User: What chemical problem does this site on an Actinomycetes ABM domain-containing protein pose?

Advisor: A binder must cover hydrophobic side chains on the target's strands while accommodating both positive and negative charges on the neighboring helices. All structures and binding outcomes here are computational estimates, and none has been measured.

User: The target sequence is: MFALVVRFDLQDAAKAEGFDRLVAETVAGITRHEPGTLVYATHTVEGEPLARVFYEVYRDRSAFEEHERQPHTKHFLSERDNYVSSARVEFLTPTAAKGLPADG

The starting minibinder, 92 residues long, is: NEEEERKFRRRIRRQFRQFGIEVSEEQFERLVRFLIRLARENGLSLEEFNRNNPDAISEMREVLRENYEDMKELFGDYDDEAWFRKIIFIIV

Predicted structure:
Amino acid sequence: MFALVVRFDLQDAAKAEGFDRLVAETVAGITRHEPGTLVYATHTVEGEPLARVFYEVYRDRSAFEEHERQPHTKHFLSERDNYVSSARVEFLTPTAAKGLPADG
Amino acid sequence: NEEEERKFRRRIRRQFRQFGIEVSEEQFERLVRFLIRLARENGLSLEEFNRNNPDAISEMREVLRENYEDMKELFGDYDDEAWFRKIIFIIV
Repeated sequence: MFALVVRFDLQDAAKAEGFDRLVAETVAGITRHEPGTLVYATHTVEGEPLARVFYEVYRDRSAFEEHERQPHTKHFLSERDNYVSSARVEFLTPTAAKGLPADG
Repeated sequence: NEEEERKFRRRIRRQFRQFGIEVSEEQFERLVRFLIRLARENGLSLEEFNRNNPDAISEMREVLRENYEDMKELFGDYDDEAWFRKIIFIIV
């Protein structure tokens, strides 16, 4: 399994609303077309109206690369700078979990 | 051309700042020259990349993945796999 978390800080409230609409479209595409994307969960952050946290789990690195080649992902990436003021990414390896499928 | 290369350099520096990627000026210049060379060698348009063309962005990232080991050599001995993955992740 290959996993990552991304925190985005958005430029302002109007941009946050636009970002959420873009993300909803992206998640719809993921749901429809990406069997190798095991988790794609977006979150607001309590007390921080301009922050969003994404938790993503892929079957493997190849599935992550396939996600990046999808039209909905390419569109998201091409629009990202319009919304985001700063970001942080961490690449993760699951060590113990409930709710993730077993490898295999 | 020189104008598109200056736009590209500015864009990469902005992305590093947005993601808090700390590099020396020397490391940054080596990386930008490498990316420009890869674009030329693979027939990629910096102009289309600078215009946020989704396919141009995707192709740059794919070419960088294919040349991952050459990228790592710009920075001496291999030391931090996660750092290099972040570089690929942020190039948009």

Each design makes swaps in the parent sequence, the best binder so far. Would F19N with F89Q be preferred over it?

Advisor: No, the parent is predicted to bind far better. Binder F19, in helix 1, rests on target R80, A87 and V89; F89, in helix 5, covers target L4, V6, F64, V89 and F91. The design has no reliable pose, plausibly because amides suit these greasy surfaces poorly.

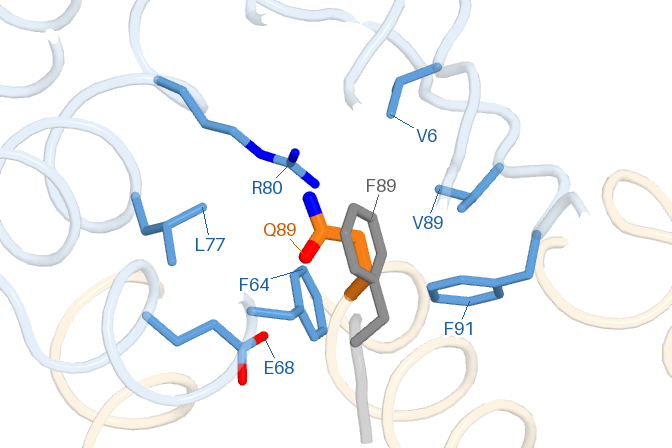
F89Q near target V6, F64 and F91, with the old side chain gray, the new one orange and target residues blue. Dashes in these pictures mark polar contacts in a single prediction; the text goes by what most predictions agree on, which may be fewer bonds.

User: Should I prioritize Q18M with E62D?

Advisor: No particular reason; predicted binding is about unchanged. Binder M18 keeps the backbone hydrogen bond to target A87 and adds packing, while D62 in helix 4 still pairs with target R69. Losing binder R14's salt bridge to target D81 may offset any gain. The parent stays.

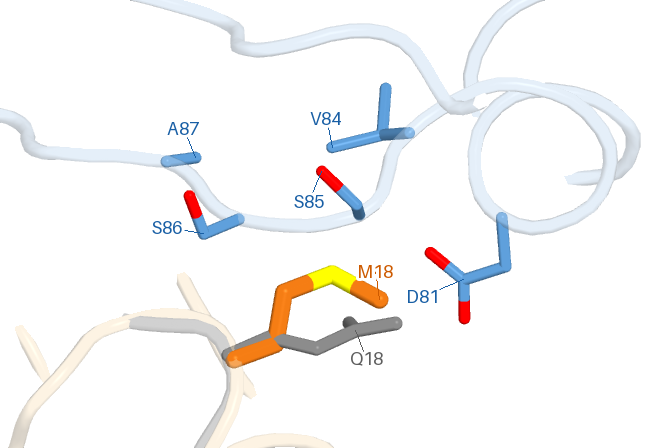
Q18M near target D81, V84 and S86.

User: Is K86H with I90D a help, a hindrance or neither?

Advisor: A large predicted hindrance, with no dependable pose. In helix 5, binder K86 lies against target V89 and F91 and pairs with E90, while binder I90's backbone bonds to target R80. Mostly neutral histidine would probably forfeit the salt bridge, and aspartate brings charge near a hydrophobic surface.

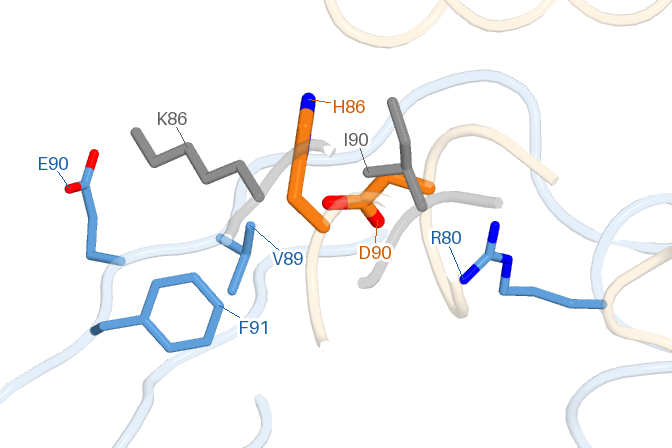
K86H and I90D, laid onto the parent's pose, near target R80, V89 and E90.

User: Does Q18E with F89M bind less or more avidly?

Advisor: Far less avidly, the model predicts, and no clear pose emerges. Binder E18 may repel target D81, and flexible methionine may fill the hydrophobic patch less well than F89's ring.

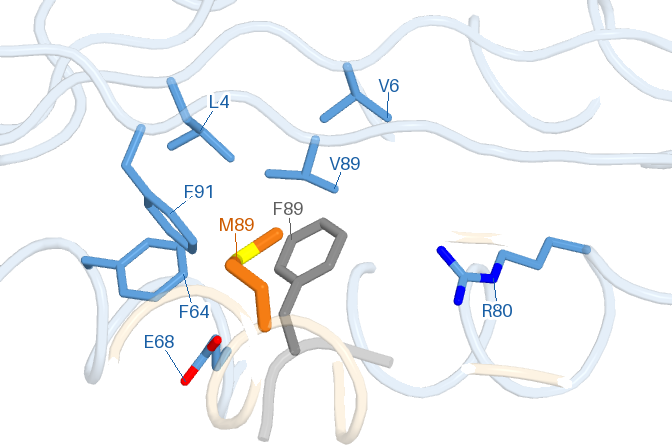
F89M near target L4, V6 and F64.

User: Is R85Y with K86Q and I90L predicted to bind more strongly?

Advisor: No, far more weakly. Binder R85 touches target F91 and sits near the like-charged target R61. Tyrosine removes that repulsion, but binder Q86 cannot form a salt bridge to target E90. Without a trustworthy pose, the three effects stay unresolved.

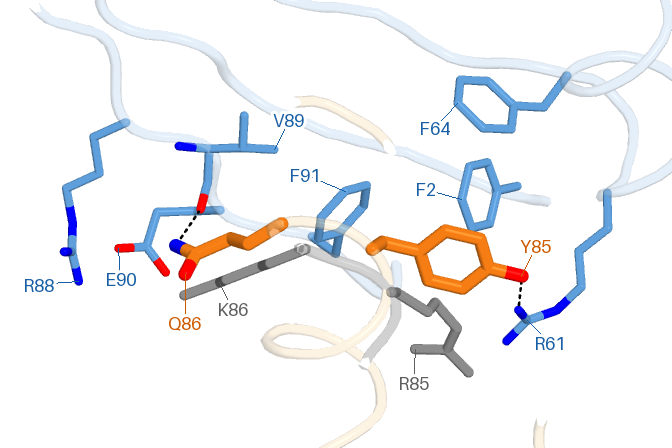
R85Y and K86Q near target R61, E90 and F91.

User: Predict the consequence of F19Y with P54I.

Advisor: Probably much weaker engagement, with no settled pose. Binder position 19 gains a hydroxyl near target A87 and V89, and helix 4 loses the proline resting on target K74 and S78. Either might disturb the fit.

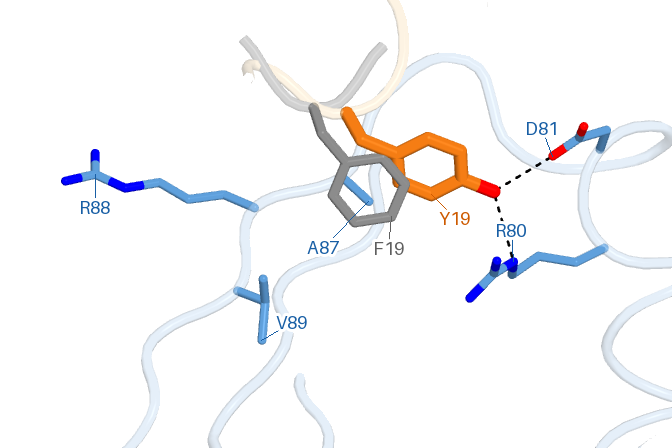
F19Y near target R80, A87 and V89.

User: Would F19L with N52T be preferred?

Advisor: No, the parent is predicted to bind far better, and this design docks uncertainly. Leucine offers less surface than binder F19's ring. Binder N52 only grazes target S78, though replacing it could alter its loop.

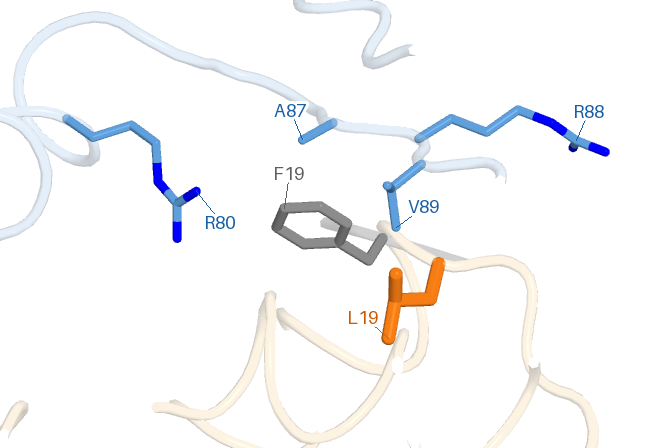
F19L near target R80, A87 and V89.

User: Should I prioritize Q18K, I57Q and F89Y together?

Advisor: Yes, predicted binding rises greatly, and this becomes the parent. Binder K18 keeps the backbone bond to target A87, adds a salt bridge to D81, and hydrogen-bonds to the backbone of target D81 and V84. Binder Y89 still covers target V6, V89 and F91 and now hydrogen-bonds to R80. Binder Q57 touches target S78, as isoleucine did. The new polar bonds probably help, but no swap earns the credit alone.

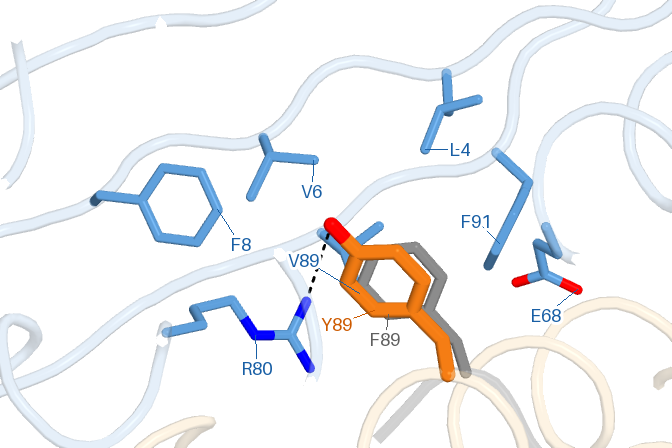
F89Y near target V6, R80 and F91.

User: What is your verdict on K86Q with I90L?

Advisor: A large predicted hindrance. Binder Q86 still touches target V89 but loses E90 and F91. Although binder L90 adds packing on target V89, binder K18 loses its salt bridge and its bond to target A87, suggesting a shifted interface.

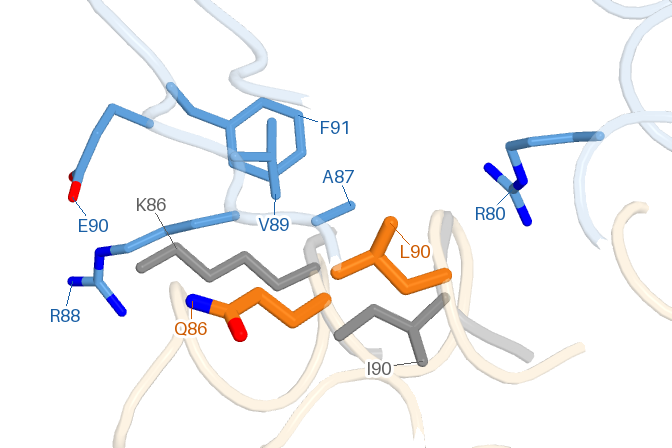
K86Q and I90L near target V89, E90 and F91.

User: Does P54V with E62S and R85Y bind less or more avidly?

Advisor: Far less avidly, by prediction. Binder V54 keeps target K74 but loses S78, and binder S62 gives up the salt bridge to target R69. Binder Y85 gains packing on target F2 and R61 and a hydrogen bond to target E65, so the helix 4 losses are the likelier cause.

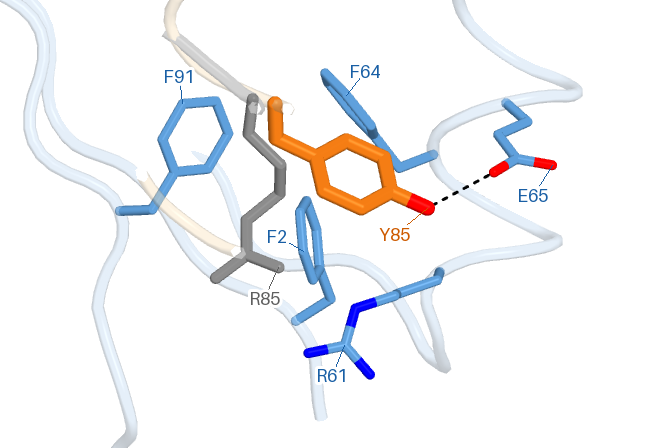
R85Y near target F2, R61 and E65.

User: Is Q57Y with R61E and R65N predicted to bind more strongly?

Advisor: No, far more weakly, without a credible pose. Binder R65 pairs with target E65 and E68, which asparagine cannot match. Binder E61 may repel target E68, and binder Y57 may crowd target S78.

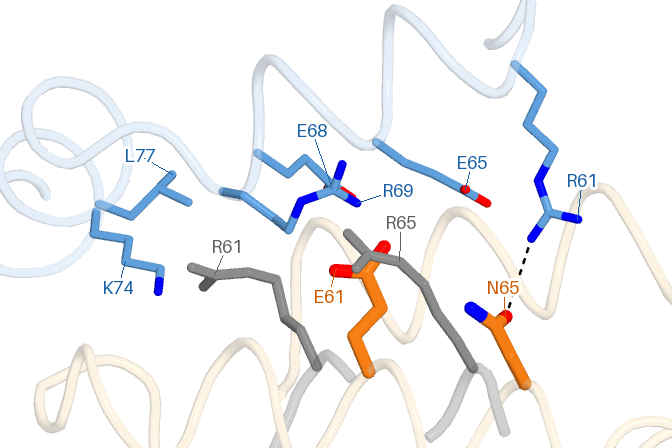
R65N and R61E near target E65, E68 and K74.

User: Predict the consequence of R14E with Q15S.

Advisor: Probably no real change, so the parent stays. Binder positions 14 and 18 both lose their salt bridges to target D81, which binder position 15 only brushes before and after. Those bridges therefore seem dispensable.

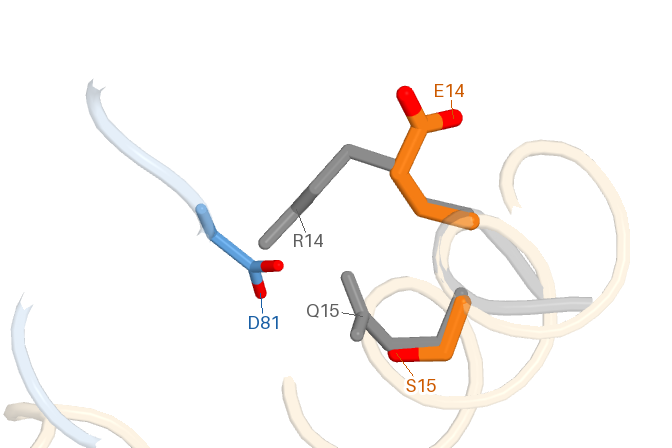
R14E and Q15S near target D81.

User: Would K18E with R61Q and R85V be preferred?

Advisor: No, the parent is predicted to bind far better; no reliable pose appears. Unlike lysine, binder E18 cannot donate side-chain hydrogen bonds to the backbone of target D81 and V84. Binder V85 offers target F91 less surface, while binder R61 has little contact to lose.

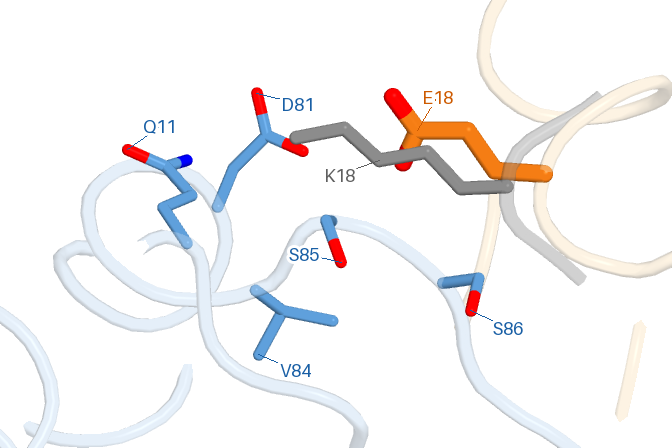
K18E, laid onto the parent's pose, near target D81 and V84.

User: Should I prioritize W83F with R85Y?

Advisor: Yes, predicted binding rises, making this the parent. Binder Y85 replaces repulsion from target R61 with packing and a hydrogen bond, and covers target F2 as well as F91. Binder position 83 has no lasting target contact either way. Tyrosine is the likelier contributor, though both earlier designs carrying it fare badly with other swaps.

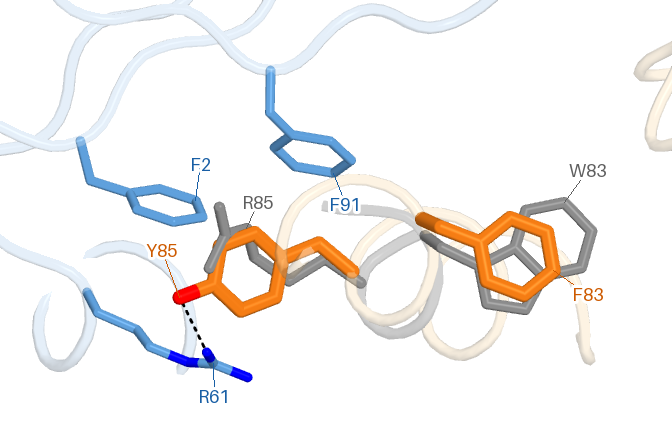
R85Y and W83F near target F2, R61 and F91.

User: Is F28L with A82S a help, a hindrance or neither?

Advisor: A predicted help, and both swaps carry forward. Binder position 28, in helix 2, stays off the interface, and binder position 82 only skims target F91 before and after. The contacts do not explain the gain.

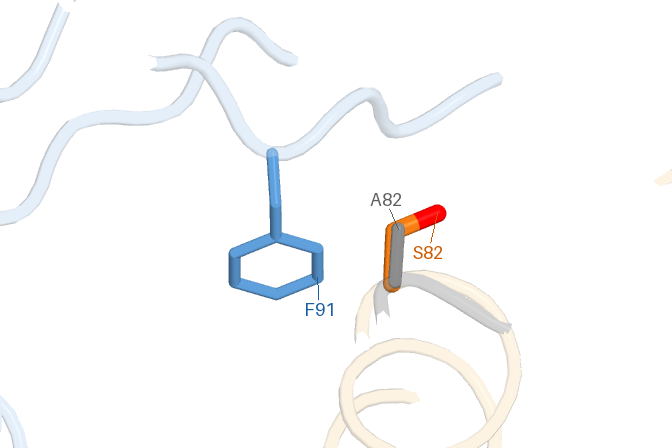
A82S near target F91.

User: Does K18R with F19S and E62L bind less or more avidly?

Advisor: Less avidly, in the model. Binder R18 keeps the salt bridge to target D81 but loses lysine's bonds to the backbone of D81 and V84. Binder S19 trades packing on target A87 for a backbone bond to R88, and binder L62 loses target R69. Any of these could contribute.

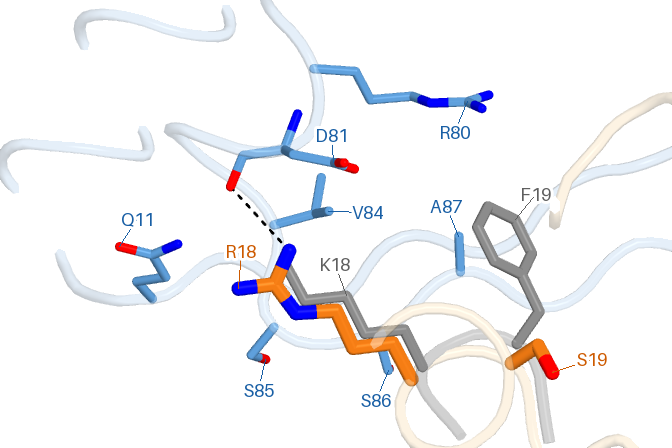
K18R and F19S near target D81, V84 and A87.

User: Is F19L with Y85A and V92A predicted to bind more strongly?

Advisor: No, far more weakly. Binder A85 keeps target F91 but loses F2 and R61, and binder L19 scarcely reaches target A87. Binder position 92 is marginal either way, so losing the two rings is the likelier cause.

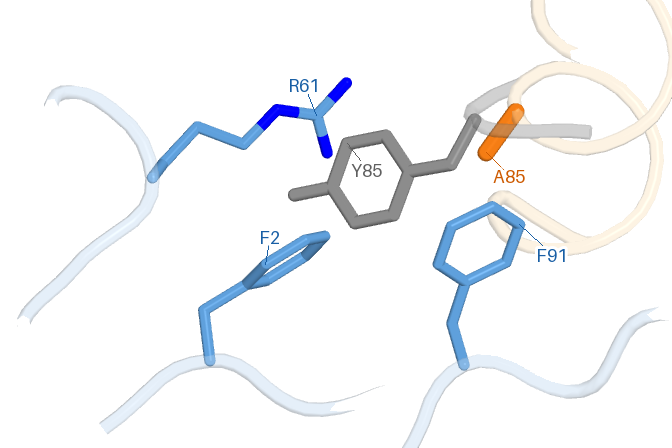
Y85A near target F2, R61 and F91.

User: Which design is best overall?

Advisor: The one carrying Q18K, F28L, I57Q, A82S, W83F, R85Y and F89Y, predicted to bind far better than the start, with a confidently modelled interface.

Its sequence is: NEEEERKFRRRIRRQFRKFGIEVSEEQLERLVRFLIRLARENGLSLEEFNRNNPDAQSEMREVLRENYEDMKELFGDYDDESFFYKIIYIIV

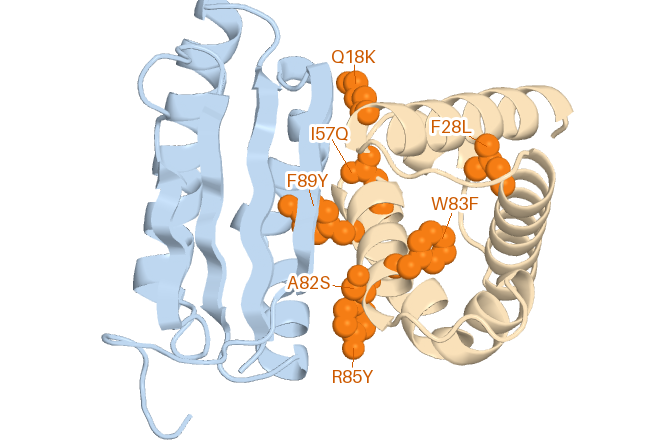
The final complex, with the target pale blue, the binder pale orange and side chains that differ from the start as orange spheres.

User: What does this target want from a binder?

Advisor: The predictions favor rings that also hydrogen-bond: binder Y89 over target L4, V6, F64, V89 and F91, bonding to R80, and binder Y85 against target F2, R61 and F91. They favor binder K18 reaching the backbone of target D81 and V84, with binder F19 on target A87.

Around these, they favor matched charges: binder K86 with target E90, binder E62 with target R69, and binder R65 with target E65 and E68. Binder R14 seems replaceable.

Designs that replace binder F19, P54 or the K86 and I90 pair, put glutamate at 18, shrink 85 or remove the ring at 89 all fare worse. Those are the changes to avoid, though every design combines swaps, so each position's role remains an inference.